# Reading a minibinder interface on a putative phage metallopeptidase

The binder covers a surface of the target made of β-strands and their adjoining loops, with an exposed strand edge beside a largely nonpolar patch. The target is a putative phage metallopeptidase domain-containing protein. The 71-residue minibinder pairs its third strand with that edge and lays its helix across the patch. All structures here are computed models, and the outcomes are predictions drawn from them rather than measurements.

Target sequence: MIQYQLAEDIDLRVKEILRKLKMAHIDETRVICLRSKGSGSRRVIARCHGLSRIMQLALNKTPHYVIEVLSESFDRLNKEDQTKVLIHEILHIPHSFGGGFRSHRPFVTRAKVQRMYDKFIKTE

Starting binder: MKKIKDLKIISYKEKENENGDYTVVPKVKVKTKDGKELKAELTLQMDKDEKTEEDVKDLARVILEAILANQ

Folding the sequences together gives this model.
């Protein structure tokens, strides 16, 4: 059975990425970071989930996005590859912030992740 | 400081993605401990073998608890 937890360490890292890469279309207060444990998946390192709407008294129409890292796979990566994984998941979040997801092609590619990682490490 | 008393899936859709994982779209009804009700729709990326009703409810609960706690 999979156990999910809020992950403050991932949250801090995602916020650092968002600031250094100046990704202003992403409201960091609406990005939730989780860790999972107990997944049998050996190939999935991270996932991006969404919450498109909450219908409580018609109060919240703004979407939220969730970045989950699968602890067993994620924790085996070095820091560089962990950062690239997080960038990859952030890139699924569309500029509209509208509750959908960007597809891998053409929006989320290995080359784009590498370029953004290079920018991240050059930024203080 | 859990705020959710009860969570139920009221409708459920799924679609297999190109990479073989699944996009799972539950609509849930939540009763909070202070007596409020809310409905939410989530879009979850889940492994083919790790998307049981319990898995969906557990993930949805953690997400919604985080949102409710963030004020």
């Amino acid at each position: 059975m999979i156990q999910y937890q809020l992950a403050e360490d991932i949250d801090l890292r995602v916020k650092e990425i968002l600031r250094k890469l100046k990704m202003a279309h992403i409201d960091e207060t609406r990005v939730i970071c989780l860790r999972s444990k107990g997944s049998g998946s050996r190939r999935v390192i991270a996932r991006c989930h969404g919450l498109s709407r909450i219908m409580q008294l018609a109060l919240n129409k703004t979407p939220h996005y969730v970045i989950e890292v699968l602890s067993e796979s994620f924790d085996r990566l070095n820091k560089e590859d962990q950062t690239k994984v997080l960038i990859h998941e952030i890139l699924h979040i569309p500029h509209s912030f509208g509750g959908g997801f960007r597809s891998h092609r053409p929006f989320v590619t290995r080359a784009k992740v590498q370029r953004m990682y290079d920018k991240f490490i050059k930024t203080e | 400081m859990k705020k959710i008393k009860d969570l139920k899936i009221i409708s459920y859709k799924e679609k297999e993605n190109e990479n073989g994982d699944y996009t799972v779209v539950p609509k849930v009804k939540v009763k909070t401990k202070d007596g409020k009700e809310l409905k939410a729709e989530l879009t979850l990326q889940m492994d083919k073998d790790e998307k049981t009703e319990e898995d969906v409810k557990d993930l949805a609960r953690v997400i919604l608890e985080a949102i409710l706690a963030n004020q």

Each mutant is made from and compared with the parent, the best design so far. Edited residues always belong to the binder.

## The helix face and its surroundings

What happens with tyrosine in place of Thr43 on the third strand, plus tryptophan in place of Leu59 and glutamine in place of Ile67 on the helix?

Result: The edits are predicted to destabilize the complex severely and are dropped. In the parent, Thr43 pairs with target Gly50, Leu59 meets target Tyr4 and His49, and Ile67 sits among target Ile32, Leu51, Ile54 and His64. The mutant cannot be placed reliably, and no single edit can be blamed.

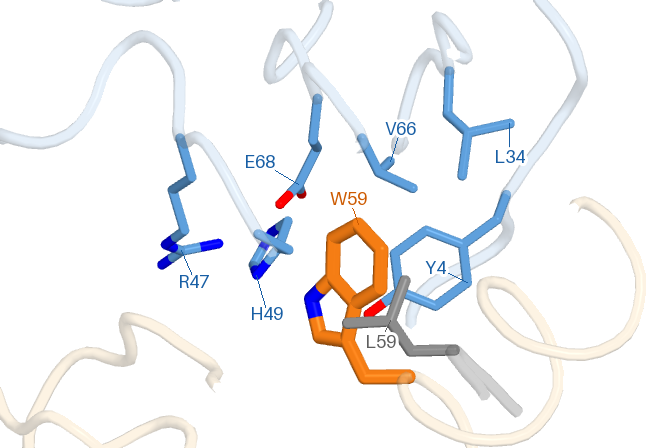
Tryptophan in place of Leu59, near target Tyr4, Leu34 and His49, with the old side chain gray, the new one orange and target residues blue. Here and below, any dashes link polar atoms that lie close in one sampled model; some don't hold up in repeat predictions, and the text doesn't count them.

How does the helix take asparagine in place of Glu54, glycine in place of Asp58 and phenylalanine in place of Leu59?

Result: Computed binding is about level, so the parent stays. The binder shifts, and Phe59 rests against target Arg47 instead of Tyr4 and His49. Positions 54 and 58 give up only marginal contacts.

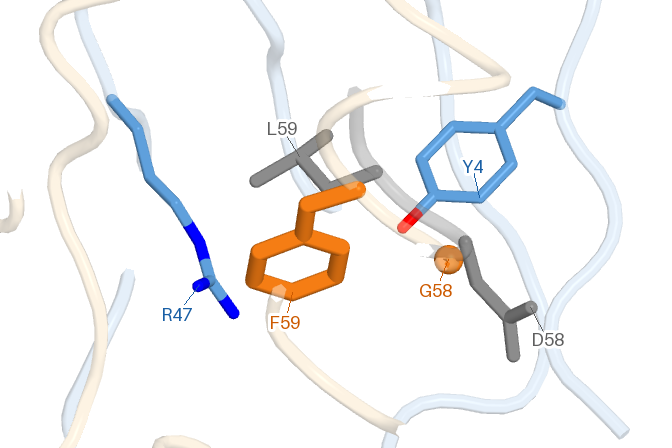
Phenylalanine in place of Leu59 and glycine in place of Asp58, near target Tyr4 and Arg47, with the old binder overlaid on the new pose.

What about tyrosine in place of Asp55, early in the helix?

Result: This edit is predicted to boost binding and is carried forward. Aspartate only grazes target Ile2 and Tyr4, whereas tyrosine lies against target Met1 and Ile2. Its ring probably suits these nonpolar neighbours better than a carboxylate does.

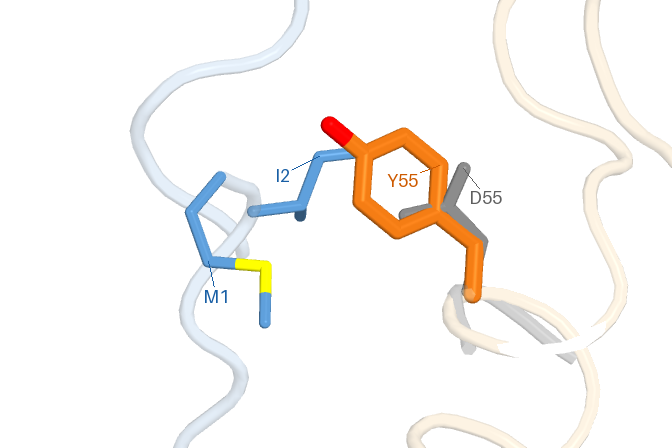
Tyrosine in place of Asp55, with target Met1 and Ile2.

What follows from aspartate in place of Asn19 in a loop, with asparagine in place of Asp58 and serine in place of Asn70 in the helix?

Result: Computed binding goes up, and this mutant becomes the parent. Previously unengaged, position 58 now touches target Met1 and hydrogen-bonds to the backbone of target Ile2. Asp19 gains a backbone hydrogen bond to target Arg43, and binder Asp21 a salt bridge with target Arg47, while Ser70 makes no lasting contact. The edits' contributions cannot be separated here.

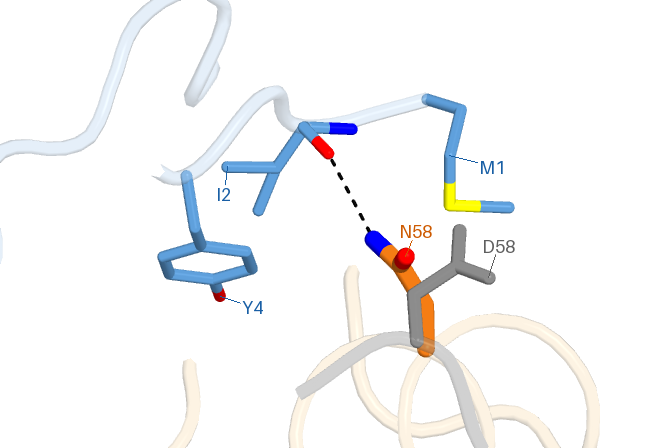
Asparagine in place of Asp58, with target Met1, Ile2 and Tyr4.

How does that loop respond to glutamine in place of Asp19?

Result: The edit is predicted to diminish binding, and aspartate stays. Glutamine brushes target His104 and Arg105, but the bond to target Arg43 disappears, as does binder Asp21's salt bridge. A negative charge may help hold this loop near the target's arginines.

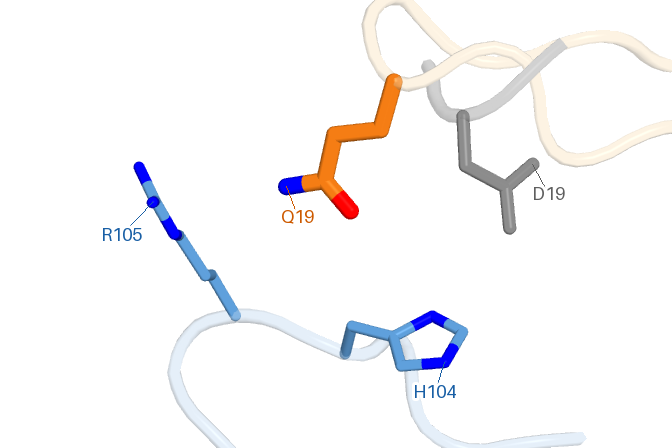
Glutamine in place of Asp19, near target His104 and Arg105, with the old binder overlaid on the new pose.

What do serine in place of Asn58, alanine in place of Leu59 and alanine in place of Val62 do on the helix?

Result: Computed binding goes down, so the parent stands. Ser58 lacks the hydrogen bond to target Ile2, Ala59 loses target His49, and Ala62 keeps target Tyr4 but not Leu34. Together, the shorter side chains probably leave this face underfilled.

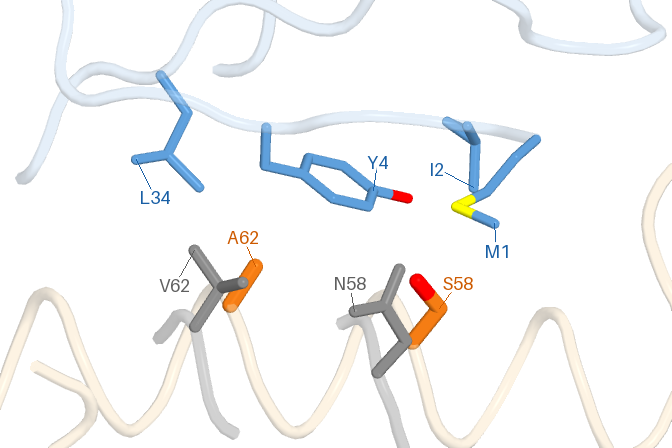
Serine in place of Asn58 and alanine in place of Val62, with target Met1, Ile2, Tyr4 and Leu34.

What if the third strand has lysine in place of Gln45, and the helix has leucine in place of Tyr55 and alanine in place of Leu59?

Result: The combination is predicted to be very damaging and is discarded. Lys45 keeps a backbone bond to target His49 but loses hold of target Arg47, perhaps through charge repulsion. Leu55 no longer reaches target Met1, nor Ala59 target His49. Any of these losses could contribute.

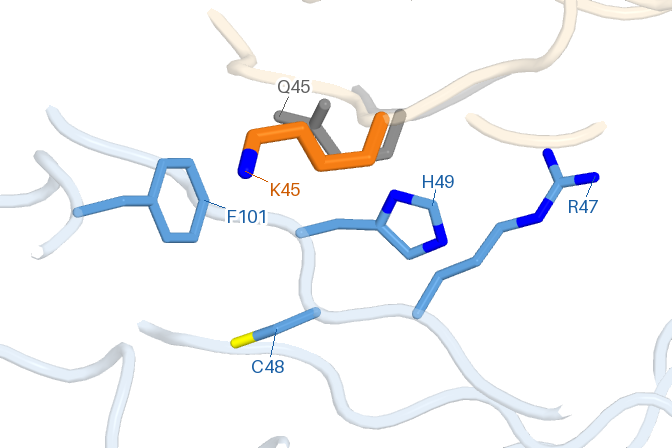
Lysine in place of Gln45, with target Arg47, His49 and Phe101.

## The second strand and the middle of the helix

What is the effect of leucine in place of Thr32, on the second strand?

Result: The edit is predicted to be advantageous and joins the parent. Neither side chain has a persistent partner on the target, so the contacts do not explain the gain.

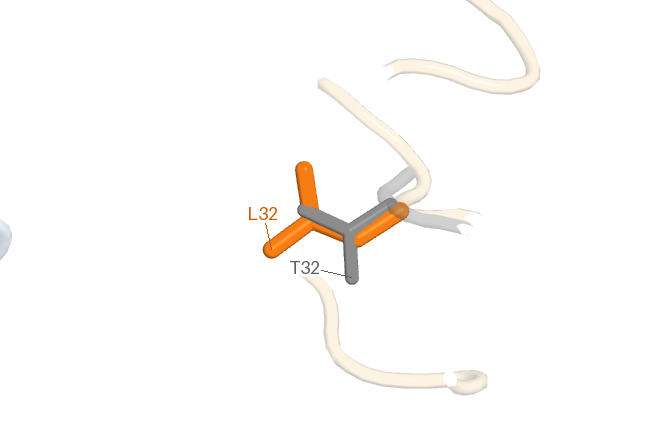
Leucine in place of Thr32, with no target residue close enough to draw.

How does aspartate in place of Leu59 fare in mid-helix?

Result: Computed binding goes down sharply, and leucine is retained. Leucine covers target Tyr4 and His49, while the mutant has no dependable bound arrangement. Burying a short, charged side chain against those rings is probably costly.

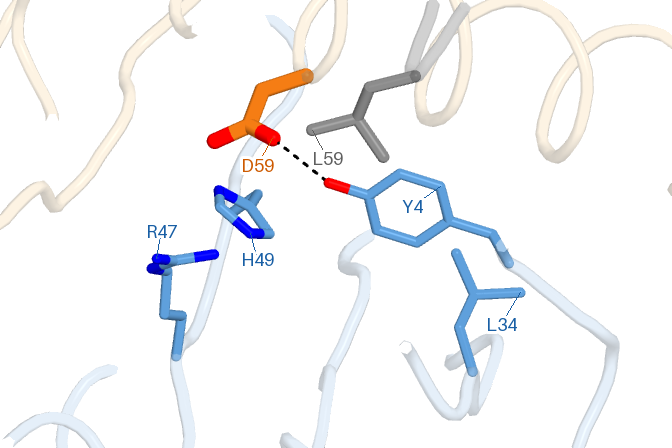
Aspartate in place of Leu59, with target Tyr4, Leu34, Arg47 and His49.

What comes of glycine in place of Asp21, on the second strand?

Result: This is predicted to destabilize the complex and is not kept. Glycine cannot form aspartate's salt bridge with target Arg47. Binder Asp47 pairs with that arginine instead, apparently without making up the loss.

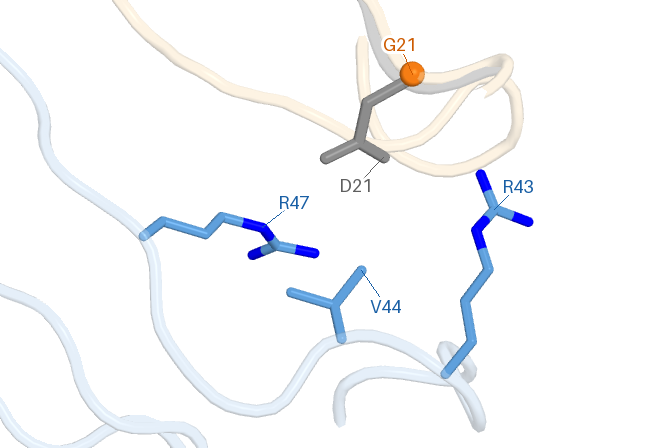
Glycine in place of Asp21, with target Arg43, Val44 and Arg47.

## The paired strand and the helix beside it

What does tyrosine in place of Glu41 do on the third strand?

Result: It is predicted to be tolerated without benefit, and the parent stays. Backbone pairing with target Ser52 survives. Glutamate's side-chain hydrogen bond to that serine gives way to packing against target Arg53, seemingly an even trade.

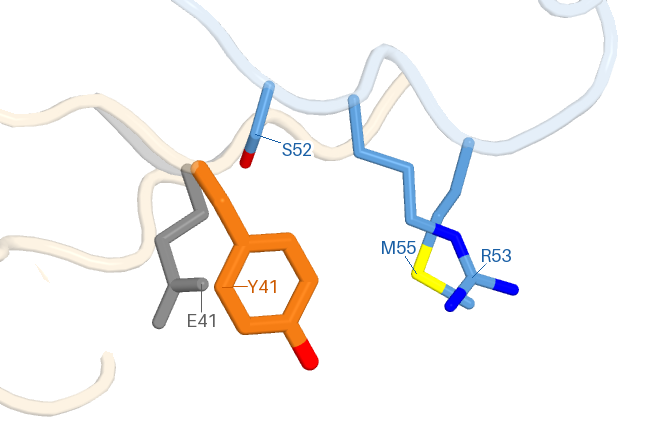
Tyrosine in place of Glu41, with target Ser52, Arg53 and Met55.

And threonine in place of Glu54, near the start of the helix?

Result: Computed binding holds steady, and the edit is left behind. Both side chains touch target Met1, suggesting that this contact needs no charge.

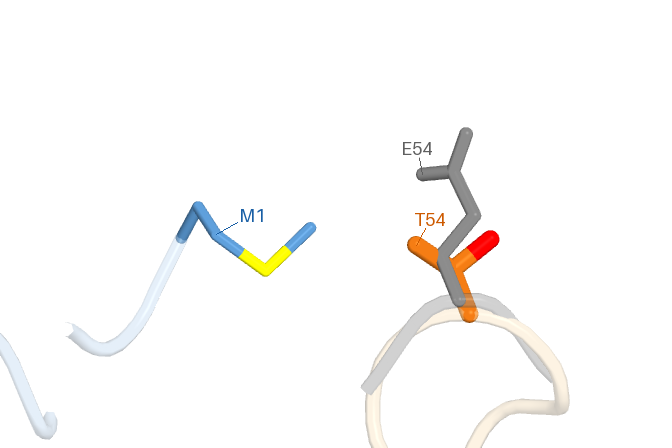
Threonine in place of Glu54, with target Met1.

Toward the helix's other end, what happens with valine in place of Ile67?

Result: The edit is predicted to stabilize the complex and is adopted. Valine keeps the same target partners, Ile32, Leu51 and His64, while binder Asn58 gains contact with target Tyr4. The smaller branched side chain may let the helix settle more snugly.

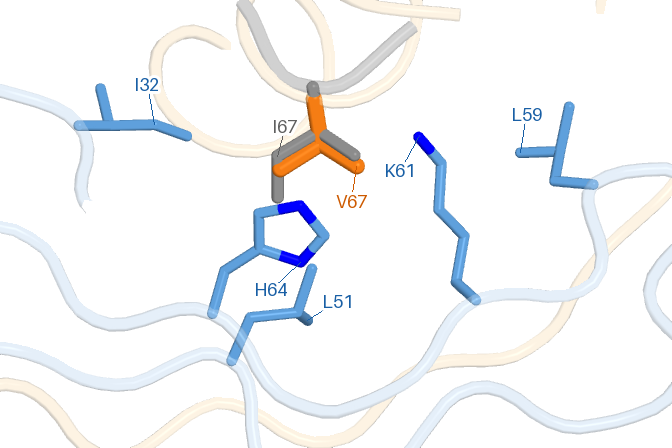
Valine in place of Ile67, with target Ile32, Leu51 and His64.

How does the third strand take aspartate in place of Glu41?

Result: Computed binding goes down, so glutamate remains. Aspartate preserves the backbone pairing and the salt bridge with target Arg53, so local contacts offer little explanation. Farther away, binder Asn58 loses target Tyr4.

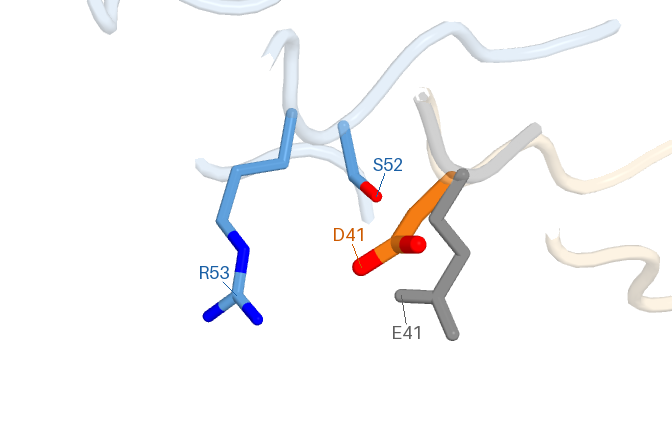
Aspartate in place of Glu41, with target Ser52 and Arg53.

What about serine in place of Leu42, next along the strand?

Result: This edit is predicted to diminish binding and is set aside. Leucine presses against target Leu51, whereas serine only skims it and its neighbours. A small polar group probably cannot replace that hydrophobic contact.

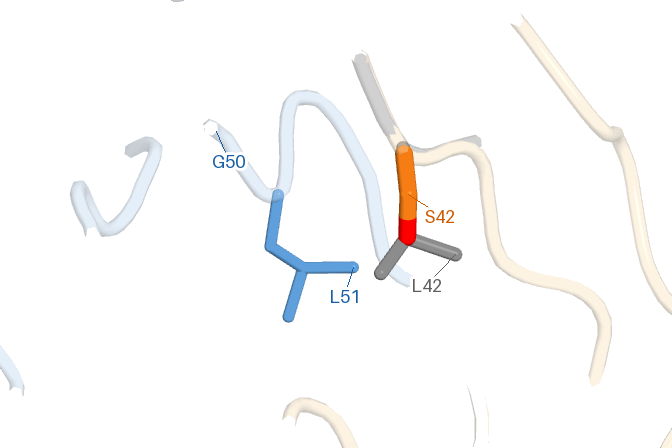
Serine in place of Leu42, with target Gly50 and Leu51.

What follows from isoleucine in place of Met46, at the strand's end?

Result: It is predicted to be highly damaging, and methionine stays. Both residues scarcely reach target Arg47, so direct contacts do not account for this. Binder Asn58 loses target Ile2 and Tyr4, and binder Glu50 its packing against target Ser39, hinting that the branched side chain disturbs the binder's own shape.

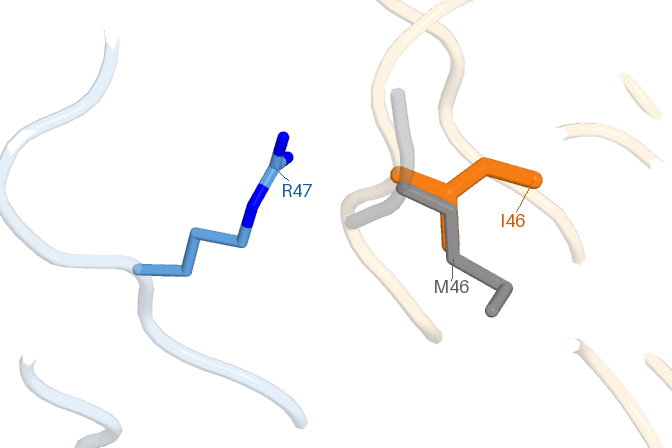
Isoleucine in place of Met46, with target Arg47.

How does the helix respond to histidine in place of Leu59?

Result: Computed binding goes down steeply, and the parent is unchanged. Histidine hydrogen-bonds to target Tyr4 but gives up leucine's contact with target His49. The site seems to prefer nonpolar packing to an added polar bond.

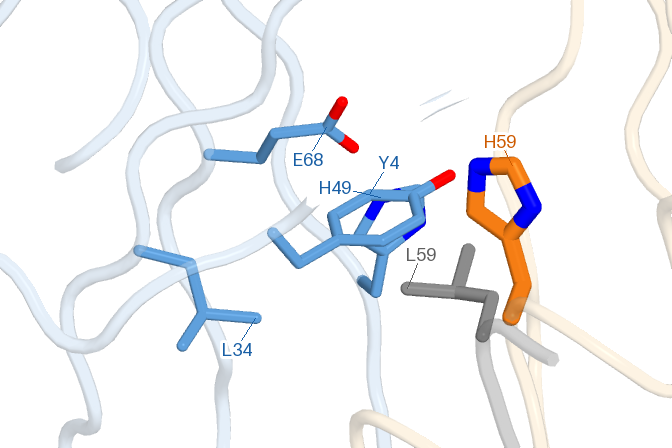
Histidine in place of Leu59, with target Tyr4, Leu34 and His49.

What is the effect of aspartate in place of Ala40, on the third strand?

Result: The edit is predicted to be neutral and is not taken up. Aspartate meets target Leu51 more fully than alanine does, but binder Glu41 loses its backbone pairing with target Arg53, and binder Leu59 parts from target His49. Gains and losses may cancel.

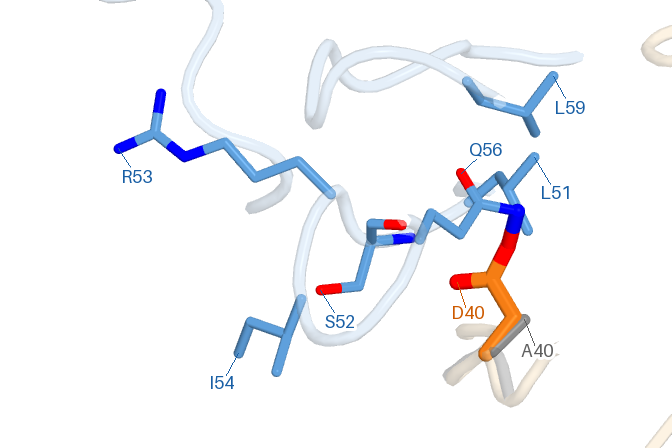
Aspartate in place of Ala40, with target Leu51, Arg53 and Ile54.

## The whole interface

The best design carries aspartate in place of Asn19, leucine in place of Thr32, tyrosine in place of Asp55, asparagine in place of Asp58, valine in place of Ile67 and serine in place of Asn70. Its predicted binding is far better than the starting binder's, and its interface is modelled with confidence.

Final binder: MKKIKDLKIISYKEKENEDGDYTVVPKVKVKLKDGKELKAELTLQMDKDEKTEEYVKNLARVILEAVLASQ

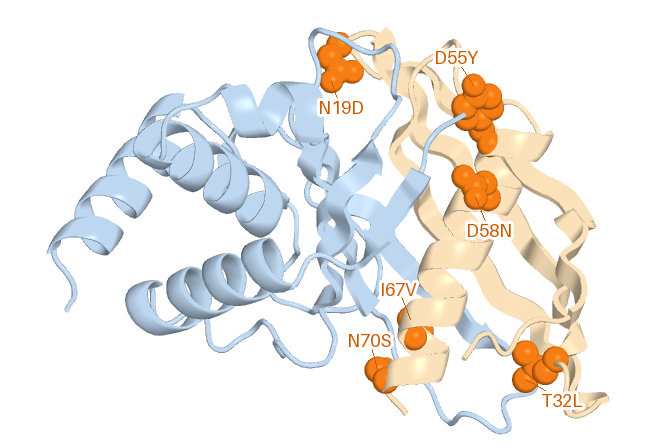
The final complex, with the target pale blue, the binder pale orange and side chains that differ from the start as orange spheres.

The predictions favor a binder strand, from Lys39 to Gln45, that hydrogen-bonds along the target's exposed edge, with a hydrophobic side chain at position 42 against target Leu51. Position 41 accepts glutamate or tyrosine. Nearby, they favor aspartates at binder positions 19 and 21, close to the target's arginines.

On the helix, they favor leucine at 59 against target Tyr4 and His49, valine at 67 against target Ile32 and Leu51, and tyrosine at 55 beside the target's N-terminus. Binder Asn58 and Val62 add a hydrogen bond and nonpolar packing, though neither is tested alone. Leucine at 32 helps for reasons the contacts leave open.

The models argue against aspartate or histidine at binder position 59, serine at 42, aspartate at 41, removing the charge at 19 or 21, and trimming several helix contacts at once. They also argue against isoleucine at 46, even though that position hardly meets the target.